Minibinder designs against UPF0102 protein H8696_03905

The target was the bacterial UPF0102 protein H8696_03905, possibly a single domain of it, and the binder was a 92-residue minibinder.

Target sequence: MSRMLKDVGDRGEALAAAYLESKGCRILARNFRTKMGELDIVAQEPGNRVVFVEVKTRRGNLYGSGAEAVTAAKQRHLLLAAEVFLSQRKLWDLPMRFDVVEITWRGDEPLIRHIENAFGA

Starting binder sequence: SKILDRADRLLKEFRRDNPDLAGNKKEFLKQLVPFLKEKLGIDSNEDALYLVVLLFRRYPKEFGPEFGEAVVDYINNDLDEDDVDAFFDIIN

A model of the two together, with the target as the first chain:
């Protein structure tokens, strides 16, 4: 992975984490890796709900790969990864959901779109 | 969803027909997955396990932390490497 692409992704994820904190969430984990894949951000709302956040980034136009929906295959993998997280942290009894935070960069200006309950059961 | 509702009825049937498995969550899961695959026409363990997770979360009082631990054990020890490799290929 090139350093430049990693830096752009890291900026988007850091911005998403700060955004979630500004909404009152506590960040429980970032880049949590499992055999089923990586959870970008795991956050907890003030009411104890665990929120698994997929961060998508794109640049400069109305069309881009970052704006597209999370595929059915990815949704399945993320649910299984979430079960690993919940088991390791002993959080099975808390409600959970999956959100998408979409970041569109127009130069250095970010536009954040938060899609709550973007997929799940 | 229609498939989750079908899986729900099959789970109830499976539990009724296999009461001896209630004390062994790992074995319960290892036998439930192929049962669902056969009854629902699902070809992958991963897809069947996904349905199992959705069912367990539908009934959290009945399927508490020991079932979550069984799911993790299944992921680590019983999913084949082709499923895991394909997932990492997608992410990278």
């Amino acid at each position: 992975m090139s350093r430049m692409l990693k830096d752009v992704g890291d900026r988007g994820e850091a911005l998403a984490a700060a955004y979630l904190e500004s909404k009152g969430c506590r960040i429980l984990a970032r880049n949590f890796r499992t055999k089923m894949g990586e959870l970008d951000i795991v956050a907890q709302e003030p009411g104890n709900r665990v929120v698994f956040v997929e961060v998508k980034t794109r640049r400069g136009n109305l069309y881009g790969s970052g704006a597209e929906a999370v595929t059915a295959a990815k949704q399945r993998h993320l649910l299984l990864a979430a079960e690993v997280f919940l088991s390791q942290r002993k959080l099975w009894d808390l409600p959970m959901r999956f959100d998408v935070v979409e970041i569109t960069w127009r130069g250095d200006e970010p536009l954040i779109r938060h899609i709550e309950n973007a997929f799940g059961a | 969803s229609k498939i989750l509702d079908r899986a729900d009825r099959l789970l109830k049937e499976f539990r009724r027909d296999n009461p001896d498995l209630a004390g062994n969550k790992k074995e319960f899961l290892k036998q439930l997955v192929p049962f669902l695959k056969e009854k629902l026409g699902i070809d992958s363990n991963e897809d069947a396990l996904y349905l199992v997770v959705l069912l367990f979360r539908r009934y959290p009082k009945e399927f508490g932390p020991e079932f979550g631990e069984a799911v993790v054990d299944y992921i680590n020890n019983d999913l084949d490497e082709d499923d895991v490799d394909a997932f990492f290929d997608i992410i990278n």

The site on the target comprised a helical stretch from Arg76 to Ser87, a neighbouring segment from Thr34 to Gly37, and residues further along the chain, including Trp92 and Met96. The binder faced it mainly with helices 3 and 4 and the following loop. All structures and binding effects here are model predictions, and experiments might show something different. Each design was made from, and compared with, the best one so far, called the reference.

Design 1. With G68R in binder helix 4, predicted affinity rose. Glycine had only grazed target Ser87, whereas arginine formed a salt bridge with target Glu83 and lay against target Trp92. Its length and positive charge probably suited an acid and an aromatic ring set close together. This design became the reference.

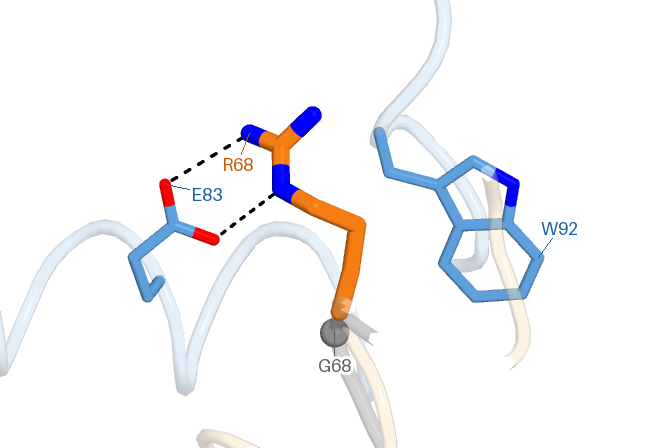
G68R with target Glu83 and Trp92, showing the old side chain in gray, the new one in orange and target residues in blue. These views use one predicted model apiece and draw its polar contacts as dashes; the text counts only contacts that most of the models share.

Design 2. R57Y, R68K and D89N together were predicted to impair binding severely. In helix 3, Tyr57 kept the arginine's contact with target Met96 and added a hydrogen bond to target Glu83. Lys68, however, only brushed target Glu83 and Trp92, and the salt bridge was gone. Binder position 89 had no lasting contact in either form. The loosened hold at 68 is a plausible cause, though it was not tested alone. The reference stayed unchanged.

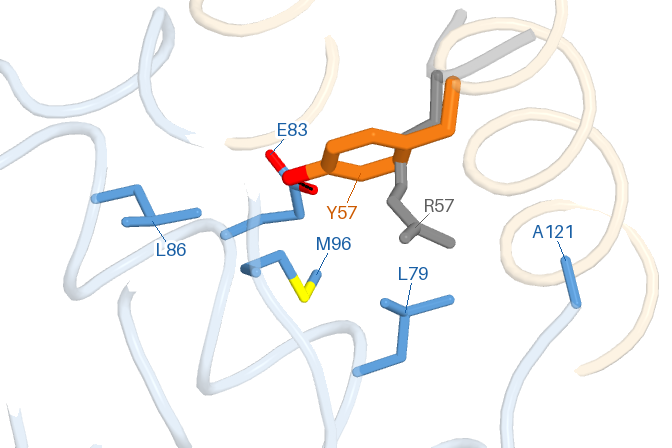
R57Y with target Leu79, Glu83, Leu86, Met96 and Ala121.

Design 3. Y50D in helix 3 brought a steep fall in predicted affinity. The tyrosine had rested against target Arg76 and Leu79, while aspartate touched target Arg76 and Leu80 and made no salt bridge. A small charged group beside leucines was probably a poor substitute for a broad ring, since shielding a charge from water is costly. Tyr50 was retained.

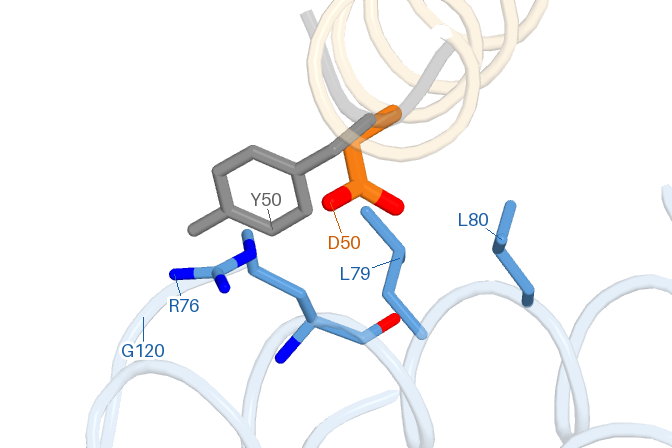
Y50D with target Arg76, Leu79, Leu80 and Gly120.

Design 4. N76Y in helix 4 was predicted to improve binding. The asparagine had been linked to target Lys35 by a backbone hydrogen bond. Tyrosine hydrogen-bonded to that lysine's backbone and also packed against target Lys35 and Val84, while binder Leu79 gained a backbone hydrogen bond to the same lysine. The ring likely helped by adding nonpolar contact without giving up polar bonding. The reference now carried G68R and N76Y.

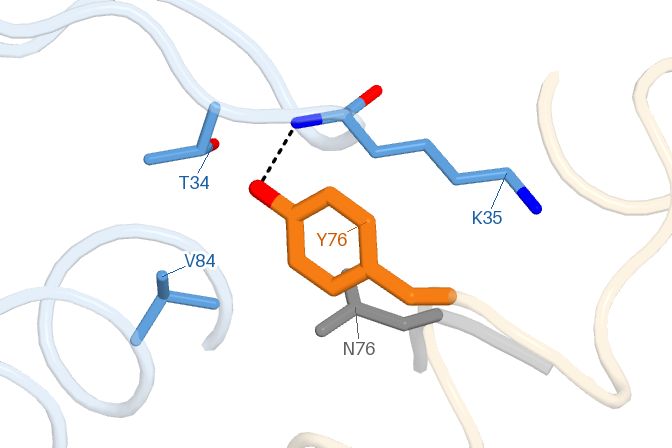
N76Y with target Thr34, Lys35 and Val84.

Design 5. Predicted affinity fell with L49M in helix 3. Both side chains sat against target Leu80, so the contacts did not explain the loss. Methionine is more flexible and may have fitted less snugly than branched leucine. The replacement was dropped.

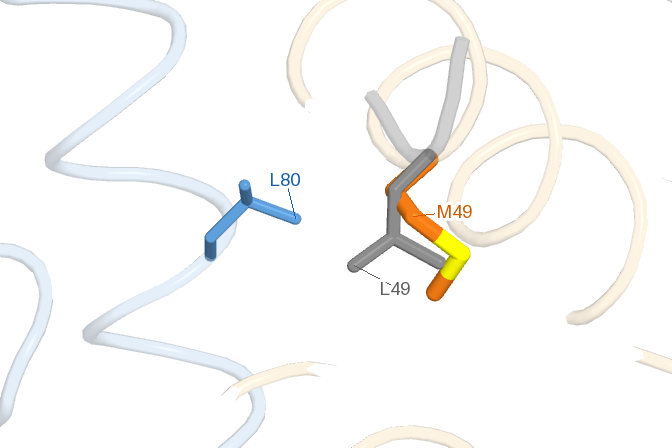
L49M with target Leu80.

Design 6. Y76T was predicted to impair binding. Threonine made only a glancing contact with target Lys35, losing the tyrosine's hydrogen bond and its packing against target Val84, and the binder shifted on the target. Together with design 4, this suggested that a short polar side chain could not fill the space the ring occupied. Tyr76 stayed.

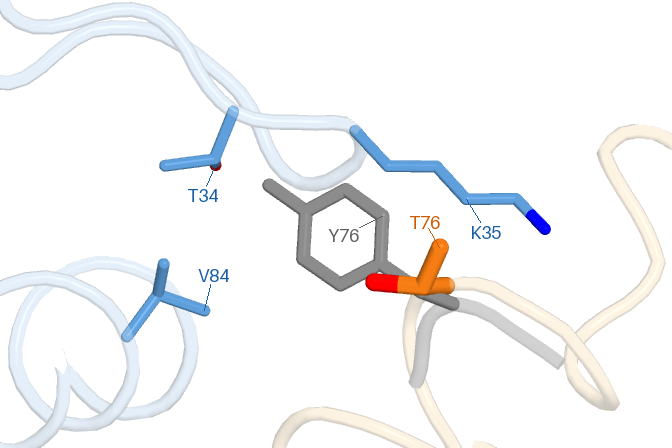
Y76T with target Thr34, Lys35 and Val84.

Design 7. After V71I in helix 4, predicted affinity fell. Valine had nestled against target Glu83, but isoleucine, although larger, hardly met it. The extra carbon may have been awkward to accommodate beside that glutamate. The reference kept Val71.

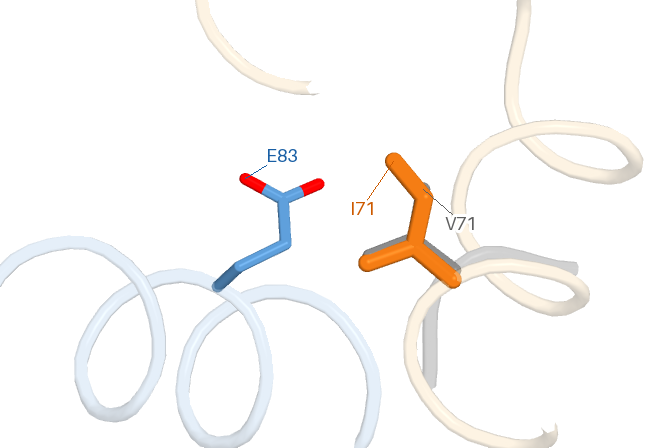
V71I with target Glu83.

Design 8. V72T in helix 4 left predicted affinity essentially unchanged. Threonine, similar in shape to valine, preserved the contact with target Val84 and added a hydrogen bond to target Ser87. That bond may only have repaid the cost of taking a hydroxyl out of water. The replacement was not carried forward.

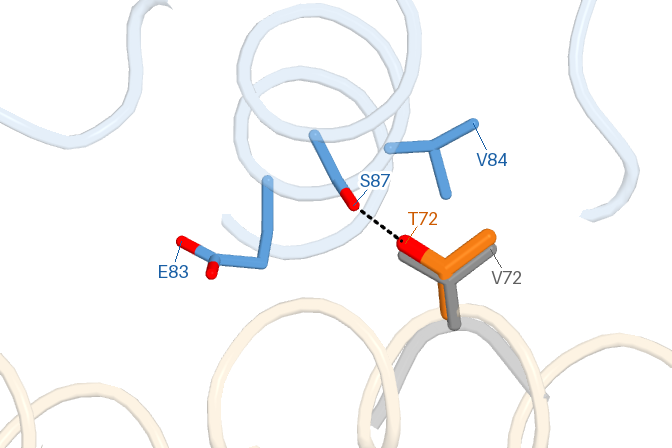
V72T with target Glu83, Val84 and Ser87.

Design 9. Combining V71E, L79V and F87L made predicted affinity fall sharply. No reliable binding arrangement emerged, so the new contacts were unknown. In the reference, binder Val71 had touched target Glu83, binder Leu79 had engaged target Lys35 and Met36, and binder Phe87 had skimmed target His77. Placing one glutamate beside another could have caused repulsion, but the individual effects could not be separated. All were discarded.

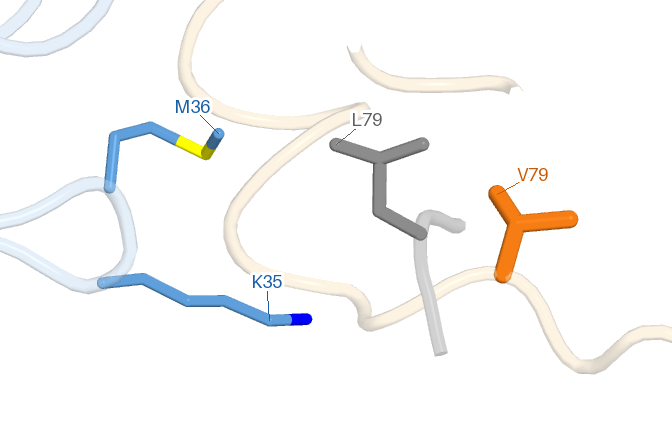
L79V, with the variant laid onto the earlier design's pose, beside target Lys35 and Met36.

Design 10. P34A, Y50W and V84F together were predicted to improve binding. Trp50 covered target Arg76 and Leu79, as the tyrosine had, with a larger ring system. In the binder loop, Phe84 reached both target Lys35 and Met36, where valine in the reference had met only the methionine. Position 34, in helix 2, had no persistent target contact before or after. Greater aromatic coverage was a reasonable explanation, but no single replacement could be credited. All three joined the reference.

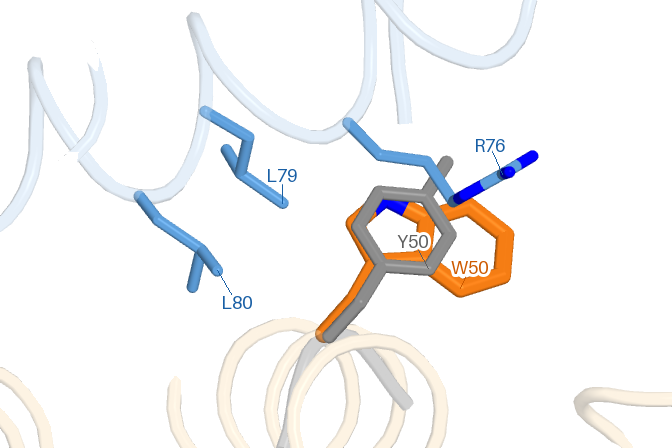
Y50W with target Arg76, Leu79 and Leu80.

Design 11. L36Y in binder helix 2 caused a large fall in predicted affinity. Neither side chain made a lasting contact with the target, yet binder Ile75 lost its contact with target Leu80. The bulkier ring may have disturbed the binder's own packing and, through it, the binding face. Leu36 was kept.

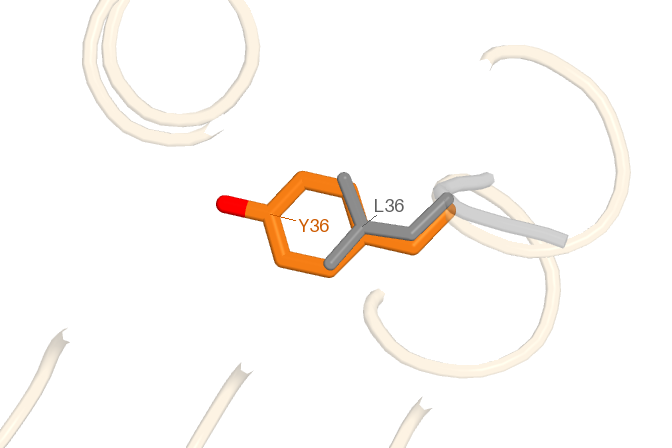
L36Y, with no target residue close enough to be drawn.

Design 12. The set V53T, E69K and L79A was predicted to impair binding greatly. In helix 3, Thr53 still met target Leu79 and Glu83 but lost the valine's contact with target Leu80. Lys69 gave up the glutamate's contact with target Trp92 and only brushed target Ser87. Binder Ala79 lost the leucine's links to target Lys35 and Met36. Binder Arg68 also left the tryptophan, while packing more against the target glutamate. Losses across the site probably added up, and none of these replacements was adopted.

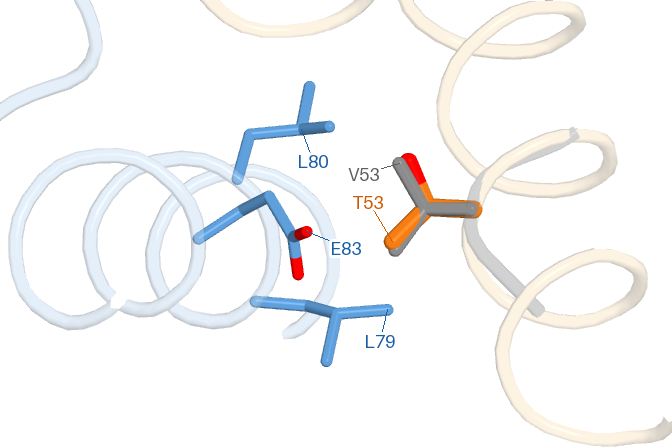
V53T with target Leu79, Leu80 and Glu83.

Design 13. With F88Q in helix 5, predicted affinity held about level. Phenylalanine had leaned on target Gly37, whereas glutamine found no regular partner on the target. This contact therefore seemed to contribute little. The reference kept Phe88.

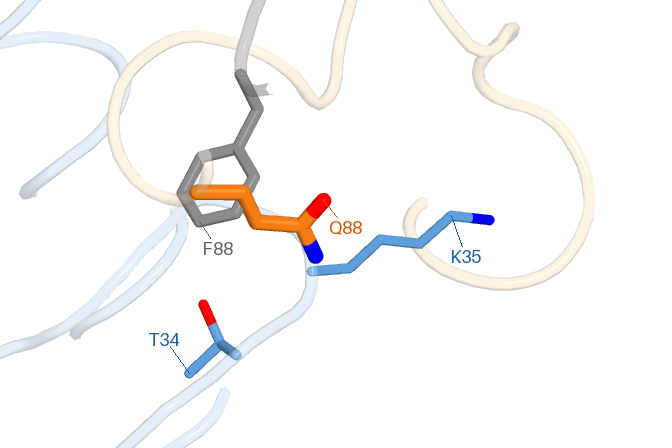
F88Q, with the old binder laid onto the new pose, beside target Thr34 and Lys35.

Design 14. When E46A, E81P and N92L were combined, predicted affinity fell steeply. The binder could not be placed on the target with confidence. Glu46 in helix 3 had touched target Met36 and hydrogen-bonded to target His77, a bond alanine's side chain cannot make. Binder loop positions 81 and 92 had been free of lasting contacts. Losing the glutamate may have mattered, but so might stiffening the loop with proline. The reference was unchanged.

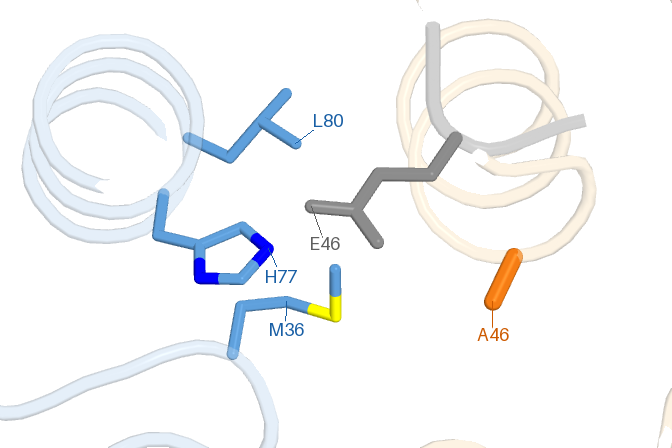
E46A with target Met36, His77 and Leu80.

Design 15. R68F was predicted to impair binding. Phenylalanine lay against target Glu83 but could not form a salt bridge, and the contact with target Trp92 disappeared. Bulk alone evidently did not suffice. The weak contacts of lysine in design 2 hinted that charge alone might not either, so arginine's reach and flat charged tip probably both counted. Arg68 remained.

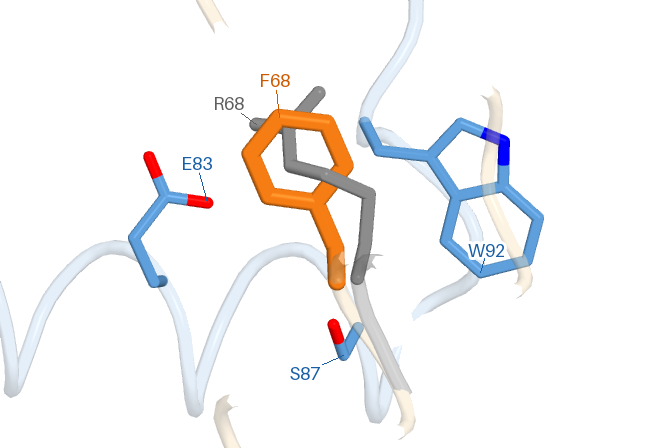
R68F with target Glu83, Ser87 and Trp92.

Design 16. K39E in helix 2 made no appreciable difference to predicted affinity. Neither residue engaged the target consistently. Elsewhere, binder Asp80 gained a salt bridge with target Lys35 while binder Leu79 lost its backbone hydrogen bond to that residue, changes that may have cancelled out. The replacement was not kept.

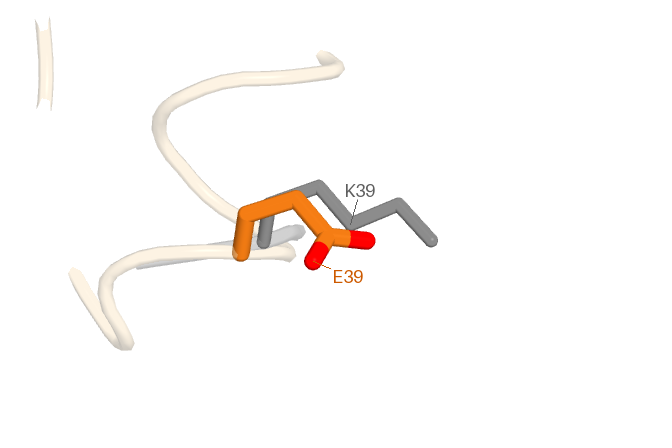
K39E, with no target residue close enough to be drawn.

Design 17. Predicted affinity fell with W50D. Aspartate still touched target Arg76 and Leu79 and also met target Leu80, as binder Glu46 now did, while binder Leu79 lost its backbone hydrogen bond to target Lys35. As in design 3, a charge against leucines probably served less well than an aromatic surface, even though it touched more neighbours here. Trp50 was retained.

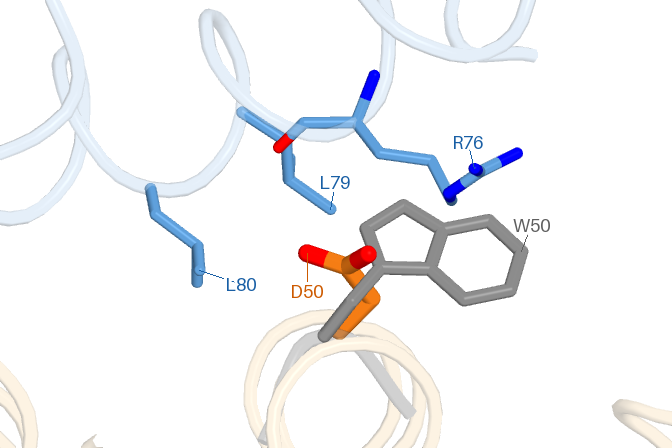
W50D with target Arg76, Leu79 and Leu80.

Design 18. P19I, L79A and E81P together were predicted to impair binding. Binder loop positions 19 and 81 had no persistent target contacts before or after. Ala79 again lost the leucine's hydrogen bond to target Lys35 and its packing against target Met36. Binder Phe87 came into contact with that methionine, and binder Ile75 lost target Leu80. Shortening residue 79 was a likely contributor, although it was never tested alone. The reference stood.

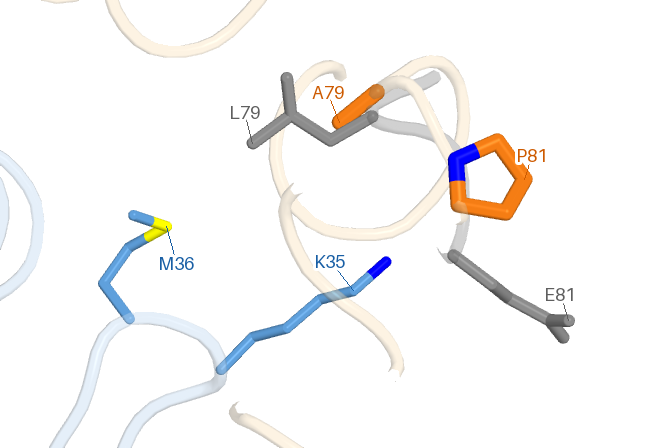
L79A and E81P with target Lys35 and Met36.

The best overall was design 10, carrying P34A, Y50W, G68R, N76Y and V84F. Its interface was modelled with confidence, and its predicted binding was far better than that of the starting binder.

Final binder sequence: SKILDRADRLLKEFRRDNPDLAGNKKEFLKQLVAFLKEKLGIDSNEDALWLVVLLFRRYPKEFGPEFREAVVDYIYNDLDEDDFDAFFDIIN

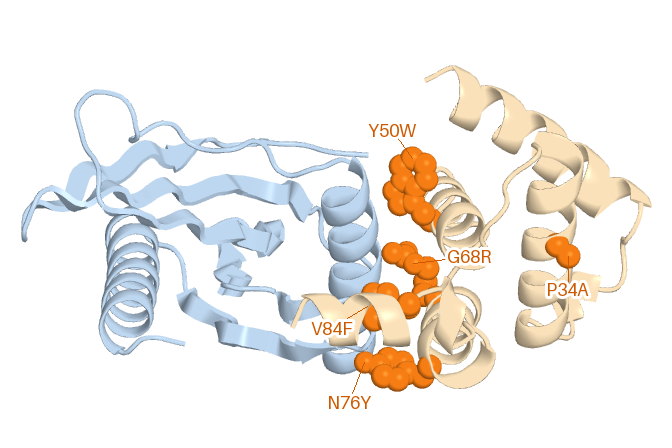
The final complex, with the target in pale blue, the binder in pale orange and side chains that differ from the start as orange spheres.

Against this target, the predictions favored arginine at binder position 68, spanning target Glu83 and Trp92, and tyrosine at 76, combining a hydrogen bond to the target Lys35 backbone with packing against target Val84. They favored a large aromatic at binder position 50, over target Arg76 and Leu79, along with leucine at 49 and valine at 71. Position 72 accepted valine or threonine, and 88 did not need its ring. With less certainty, because these were changed only in groups, they favored binder Glu46 beside target His77, Val53 against the target leucines, and hydrophobic Leu79 and Phe84 over target Lys35 and Met36.

The predictions argued against aspartate at binder position 50, phenylalanine at 68, short polar residues at 76, and even the conservative replacements L49M and V71I. They also disfavored tyrosine at binder position 36, away from the interface. Overall, they favored closely fitted nonpolar and aromatic surfaces supported by well-placed polar bonds, and an added hydrogen bond did not by itself ensure a gain.